Scientist: How does a nanobody grip a site made mostly of loops, where methionines and prolines lie beside a run of glutamates? It has to cover greasy side chains while accommodating a good deal of negative charge. The target is actin-related protein 2/3 complex subunit 3 from Metakinetoplastina.

Target sequence: MHSRWNGYEESSLLGCGVYPLRRTSRLTPPGPAPRMDEMIEEGEEEPQDIVDEAFYFFKPHMFFRNFPIKGAGDRVILYLTMYLHECLKKIVQLKREEAHSVLLNYATMPFASPGEKDFPFNAFFPAGNEEEQEKWREYAKQLRLEANARLIEKVFLFPEKDGTGNKFWMAFAKRPFLASS

Starting nanobody: EVQLVESGGGLVRAGGSLRLSCAASLRSPDYRIIKMGWFRQDPGKEREFVAAIRLSDGKTSYPDSVKGRFTISKDNARNAVYLQMNNLKPEDTAVYYCAVTYKDIGRRLVTFYWGQGTQVTVSS

A model of the two together, with the target as the first chain:
Amino acid sequence: MHSRWNGYEESSLLGCGVYPLRRTSRLTPPGPAPRMDEMIEEGEEEPQDIVDEAFYFFKPHMFFRNFPIKGAGDRVILYLTMYLHECLKKIVQLKREEAHSVLLNYATMPFASPGEKDFPFNAFFPAGNEEEQEKWREYAKQLRLEANARLIEKVFLFPEKDGTGNKFWMAFAKRPFLASS
Amino acid sequence: EVQLVESGGGLVRAGGSLRLSCAASLRSPDYRIIKMGWFRQDPGKEREFVAAIRLSDGKTSYPDSVKGRFTISKDNARNAVYLQMNNLKPEDTAVYYCAVTYKDIGRRLVTFYWGQGTQVTVSS
């Protein structure tokens, strides 16, 4: 399974394609990813973006644990799959409001970029200089905040009786990601 | 996938006119174009919406900054749109990107995509 965005590489940061994002969170800052919302009028079918594609691939990627990289879109999908998995681990046993706060803090706290020691996928991403890393972090922050909003909506659409996240979503918090075990 | 080819950019004096063209090439009979439009971006600034046209009925939209000066039109036979830019001002200087929304009926998905852009420079 590969991203349909792999064929669009005219704008990229450290091997990640920079793609338009639909607006689902007012918290998402300006940055390298353009917003598409001004072209879309009320009542029109909203286009899917790379974050929606990451959600579409999330469950099969977590089940099969096979992430072949054929292009710049697949790198974004790989990163977001890891990010979503980490988010699920952080919201175990939390209700919607606290989960929102925890994920907001997680999205905005310092995080590693490709080329830094703590980045988990350096083998799959080109290294870059400090300026490229800062721009990539700006883009990744946009991706993370959009992912937060959409994950919260999905996990808490049909919550458990105690108000914690949907058990079918939360089950993925226990699954390994790219780990040999 | 969809390919977009922009053309018509260049250098023009303030008060002058330019006409931008964008043609979409569909790689599948399952793709249907819904809207085409234009965005623009100065270096270091956020992208700005400029114009859109729905191909089914020709409905257009513009922000106040270009309303009355810019006109978007379509040619459905060529899957093309044109942006007529009149009374150009130095603040219209930007890279202009053609954009498209299209439906992949086979995947039941609507996709937003944009081209590589064409430079427009308006001198005083």

Colleague: The structures are computed, and every change in binding is a model's prediction, with nothing measured. Numbering runs sequentially along each chain, with no antibody scheme. Mutations are always in the binder, and each variant is compared with the baseline, the best design so far.

Scientist: What happens with S61P, V110T and F112R?

Colleague: In the binder's CDR3, Phe112 rests against target Pro20, Met36, Met39 and Pro47, while Val110 lies on Glu45 and Pro47 and shares a backbone hydrogen bond with Gln48. Ser61 in CDR2 grazes target Glu41. Predicted binding is greatly reduced, with no reliable pose. A charge in that nonpolar cluster is a likely cause, though the three mutations cannot be separated.

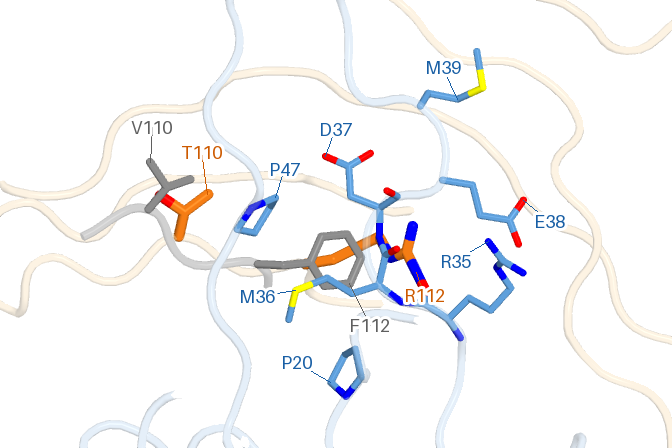
F112R and V110T near target Pro20, Met36, Met39 and Pro47, with old side chains gray, new ones orange and target residues blue. Each close-up shows one of several predicted models, with close polar atoms joined by dashes; a bond that most other predictions lack is treated as absent in the text.

Scientist: And K35S, F112E and Y113H?

Colleague: Besides Phe112, these replace CDR3's Tyr113, which leans on target Tyr8, and CDR1's Lys35, which pairs with target Glu41 and Glu44 and hydrogen-bonds to the Met39 backbone. The variant ranks far lower, and the model cannot place it with confidence. Serine probably cannot reach the lysine's partners, and glutamate is costly to bury among methionines.

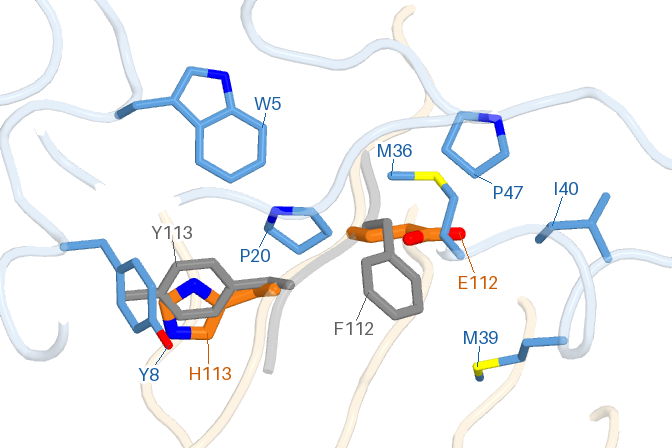
F112E and Y113H laid onto the earlier design's pose, near target Tyr8, Pro20, Met36 and Met39.

Scientist: What about G37D, R54Y and R107F?

Colleague: Gly37 in CDR1 brushes target Met39, Arg54 in CDR2 forms a salt bridge with target Glu44, and Arg107 in CDR3 sits near the like charge of target Arg4. The modelled interaction gets much weaker, leaving no dependable structure. Losing a salt bridge while putting an acid beside a methionine could explain it.

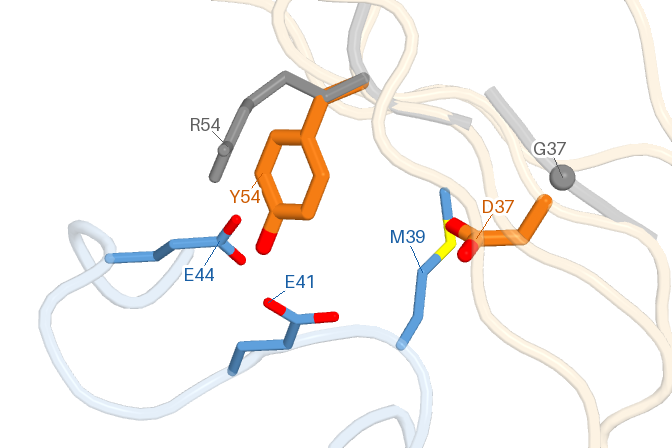
R54Y and G37D overlaid on the earlier design's pose, with target Met39, Glu41 and Glu44.

Scientist: How do I34F, L109R and Y113S fare?

Colleague: Ile34 in CDR1 has no lasting contact, Leu109 in CDR3 lies against target Gln48, and Tyr113 against target Tyr8. Predicted binding is improved, and this becomes the baseline. Phe34 now lies on target Glu41 and Glu44, while Arg109 and Ser113 touch only lightly. Binder Lys35 gives up its Glu44 bridge and trades its hydrogen bond with the Met39 backbone for bonds to the backbone of Glu38 and Ile40. The ring may cover the glutamates' carbon stems and help reseat the lysine, but the credit belongs to the set.

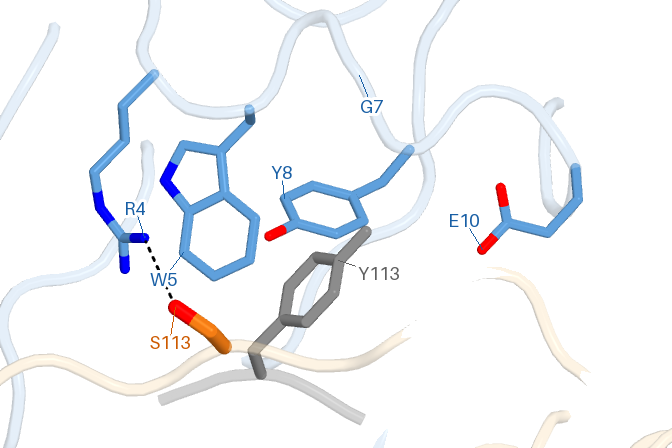
Y113S beside target Arg4, Trp5 and Tyr8.

Scientist: From there, what do S61R, R109V and S113E do?

Colleague: Ser61 now hydrogen-bonds to target Glu38, Arg109 skims Gln48, and Ser113 skims Arg4 and Tyr8. This ranks far worse, with no trustworthy pose. Arginine may be too large for the serine's place despite the acid nearby, although either CDR3 change could contribute.

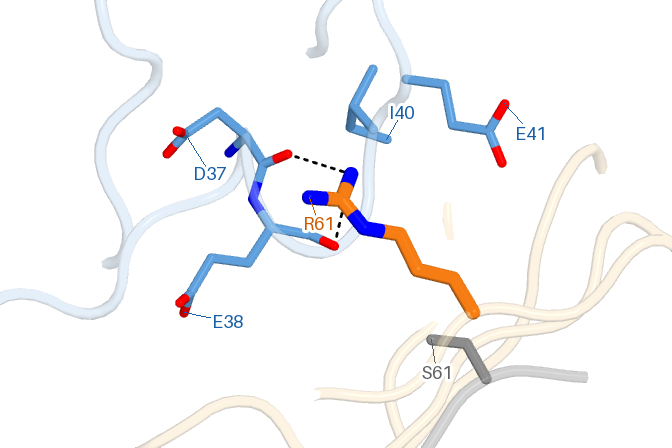
S61R near target Asp37, Glu38 and Glu41.

Scientist: What of Y31D, L55W and G106S?

Colleague: They fall in CDR1, CDR2 and CDR3 respectively, where none of the old residues holds a steady contact. The modelled interaction gets stronger, so all three are carried forward. The new side chains make no steady contact either. Elsewhere, binder Lys103 switches its salt bridge from target Glu44 to Glu45, Arg109 hydrogen-bonds to Gln48, and Val110 adds contact with Glu46. An effect on loop shape is possible, but the contacts offer no direct explanation.

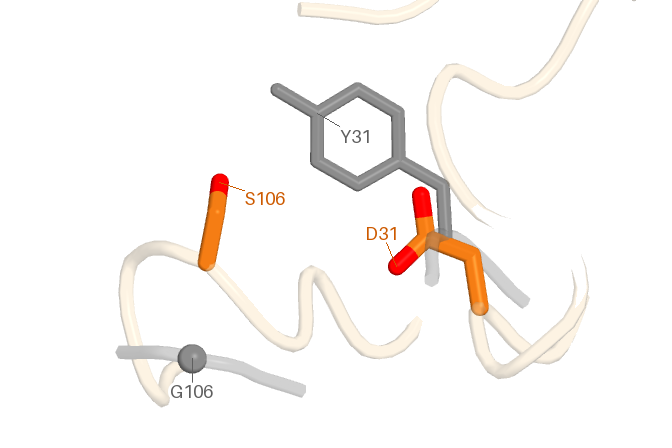
Y31D and G106S, with no target residue close enough to be drawn.

Scientist: Suppose the mutations are F34V, K35Q and S113D.

Colleague: Phe34 covers target Glu41 and Glu44, Lys35 bonds to the backbone of Glu38 and Ile40, and Ser113 just reaches Tyr8. Predicted affinity is much lower, and the pose is uncertain. Glutamine can donate hydrogen bonds, but it lacks the charge that presumably draws lysine to backbone carbonyls, and valine offers less surface than a ring.

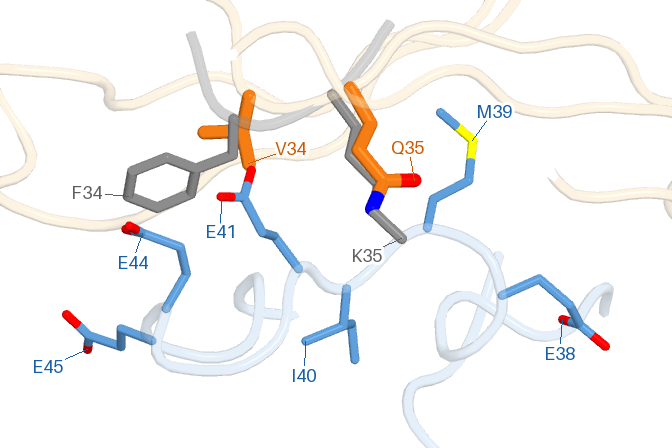
K35Q and F34V beside target Glu38, Ile40, Glu41 and Glu44.

Scientist: And M36E, R107Y and R109H?

Colleague: The binder's Met36, in CDR1, grazes target Met39. Arg107 is still near target Arg4, and Arg109 bonds to Gln48. The variant ranks far lower, without a credible pose. Position 36 probably points into the nanobody's core, where glutamate could disturb the fold, and histidine may fall short of Gln48.

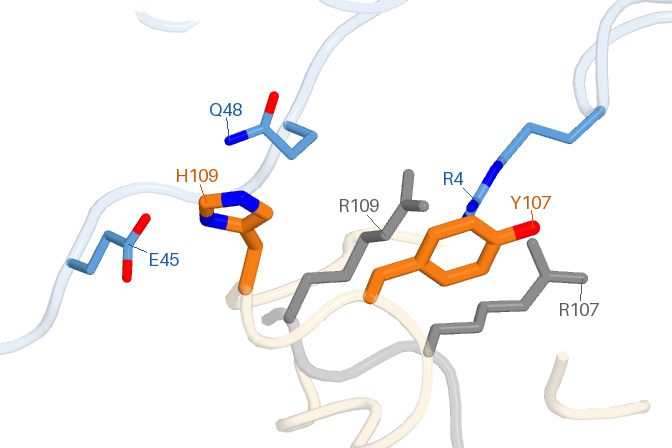
R109H and R107Y with target Arg4, Glu45 and Gln48.

Scientist: What comes of F34V, S61A and K103S?

Colleague: Phe34 lies on target Glu41 and Glu44, Ser61 bonds to Glu38, and Lys103 in CDR3 pairs with Glu45. Predicted binding is sharply reduced. None of the replacements keeps a steady contact, and binder Lys35 loses its bonds to the target backbone. It regains Glu44, and binder Arg54 pairs with Glu41, but those salt bridges apparently cannot make up for so many losses.

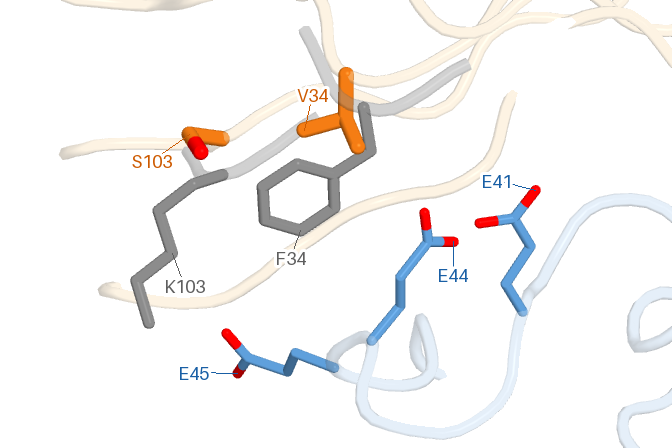
F34V and K103S near target Glu41, Glu44 and Glu45.

Scientist: How about F34G, R54W and R108N?

Colleague: Phe34 and Arg54 both rest on target Glu41, the ring also on Glu44, while Arg108 in CDR3 brushes Glu45. The modelled interaction gets far weaker, and no clear pose emerges. Removing the ring and two positive charges plausibly leaves little to hold the acidic loop.

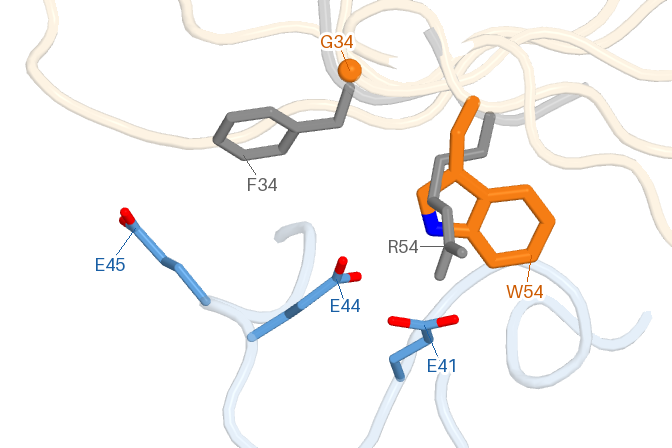
R54W and F34G next to target Glu41, Glu44 and Glu45.

Scientist: What does R107E do alone?

Colleague: Arg107 faces the positive charge of target Arg4. Predicted affinity is higher, making this the new baseline. Glu107 forms no steady contact, and two hydrogen bonds disappear, from binder Glu1 to target Tyr8 and from binder Arg109 to Gln48. Relief of repulsion is the likely benefit. Phenylalanine and tyrosine remove that charge too, but their accompanying mutations may mask any gain.

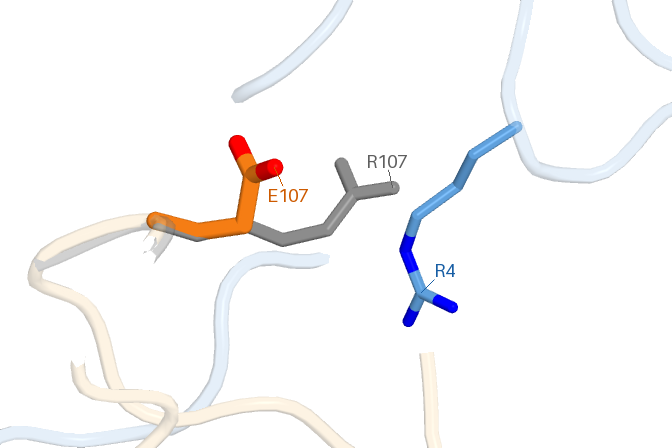
R107E and target Arg4.

Scientist: And F34Y, R54H and F112K?

Colleague: Phe34 and Arg54 still lie along the acidic loop. Phe112 sits among the target's methionines and prolines, with its backbone bonded to Arg4. This ranks much worse, and its placement is unreliable. Burying lysine's charge seems the harshest change, so the result says little about tyrosine at 34.

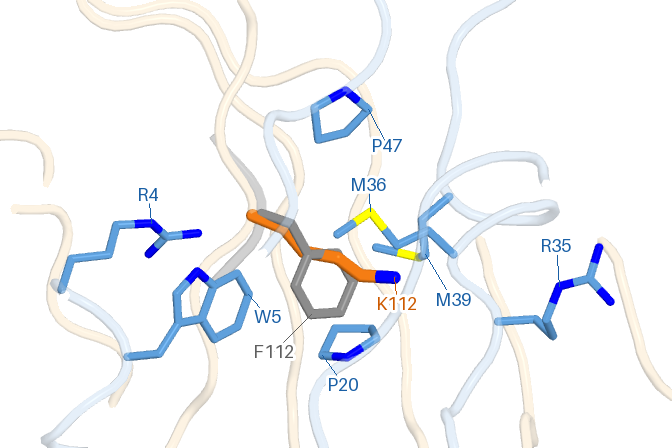
F112K superimposed on the earlier design's pose, among target Pro20, Met36, Met39 and Pro47.

Scientist: What happens with F34I, G37A and V100I?

Colleague: Phe34 covers target Glu41 and Glu44, while Gly37 and CDR3's Val100 lightly touch target Met39. Predicted binding is greatly reduced. Yet Ile34 still reaches both glutamates, Ala37 presses on Met39 and Ile100 grazes it. Binder Ser61 loses its bond to Glu38, and binder Lys35 its packing on Ile40. Extra bulk around Met39 may shift the fit, but the contacts hardly explain so large a drop.

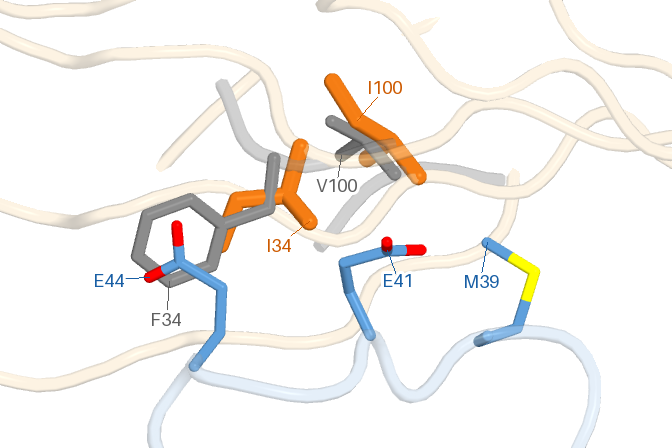
F34I and V100I with target Met39, Glu41 and Glu44.

Scientist: And F34I with R109Q and T111F?

Colleague: Phe34 is on the same glutamates. Arg109 lies against target Gln48, near Arg4, and Thr111 in CDR3 skims Arg4 and Pro47. The variant ranks far lower. Gln109 keeps contact with Gln48, and Phe111 settles on Arg4 and Gln48, but Ile34 loses its hold. Binder Lys35 returns to the target's Met39 backbone and Glu44, leaving Glu38 and Ile40. That again suggests the ring helps position the lysine, though it is not isolated here.

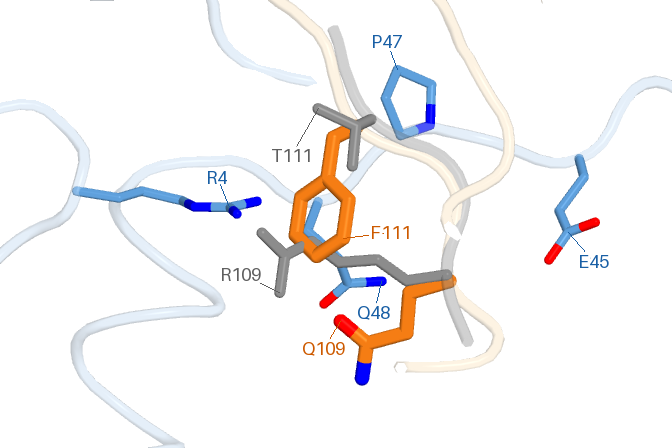
R109Q and T111F near target Arg4, Pro47 and Gln48.

Scientist: What about R109K by itself?

Colleague: Arg109 rests on target Gln48, with the like charge of Arg4 close by. Predicted affinity is lower. Lys109 only brushes Glu45 and Gln48. Since both side chains are positive, the difference probably lies in arginine's longer reach and broad, flat tip.

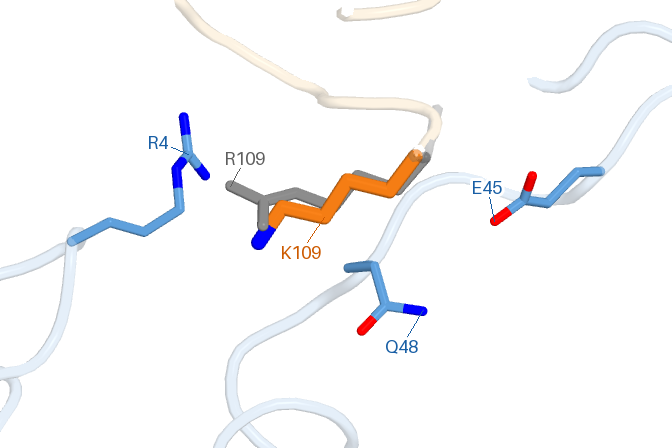
R109K beside target Arg4, Glu45 and Gln48.

Scientist: And F34P, R54N and F112S?

Colleague: Phe34 and Arg54 contact the acidic loop, and Phe112 fills the nonpolar cluster. The modelled interaction gets much weaker, with no convincing pose. Serine would leave the cluster largely uncovered, and proline may distort CDR1.

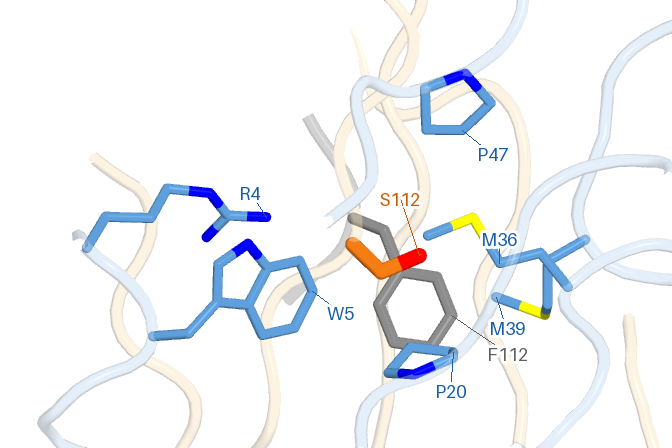
F112S laid onto the earlier design's pose, near target Pro20, Met36, Met39 and Pro47.

Scientist: Which design comes out best overall?

Colleague: The one carrying Y31D, I34F, L55W, G106S, R107E, L109R and Y113S. It ranks far higher than the start, and its interface is predicted with confidence.

Final nanobody: EVQLVESGGGLVRAGGSLRLSCAASLRSPDDRIFKMGWFRQDPGKEREFVAAIRWSDGKTSYPDSVKGRFTISKDNARNAVYLQMNNLKPEDTAVYYCAVTYKDISERRVTFSWGQGTQVTVSS

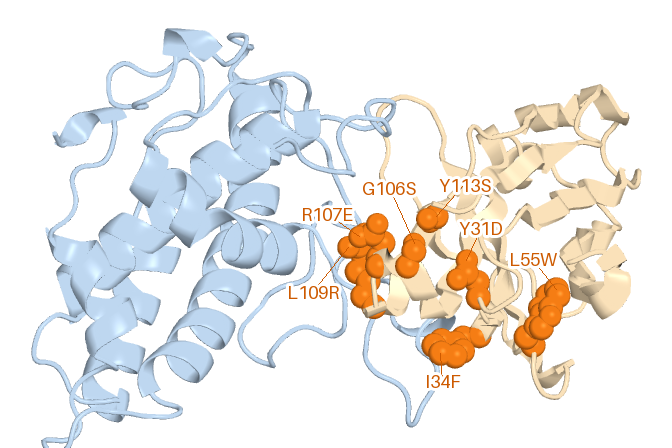
The whole final complex, with the target pale blue, the binder pale orange and side chains that differ from the start as orange spheres.

Scientist: So what does this target want from a binder?

Colleague: The predictions favor nonpolar cover for its methionines and prolines. Binder Phe112 supplies that against target Pro20, Met36, Met39 and Pro47, helped by Val110 on Pro47 and by the framework's Phe39 on Met39 and Trp114 on Pro20 and Pro34. Along the acidic stretch they favor binder Phe34 over Glu41 and Glu44, Lys35 bonded to the target backbone, Arg54 against Glu41, Ser61 bonded to Glu38 and Lys103 paired with Glu45.

Single mutations give the clearest evidence: glutamate is preferred to arginine at binder position 107, near target Arg4, and arginine to lysine at 109, against target Gln48. The cautions come from combined mutations and are less certain. The predictions argue against charged or small polar residues at binder position 112, losing the ring at 34 or the lysine at 35, and adding bulk or acid around target Met39.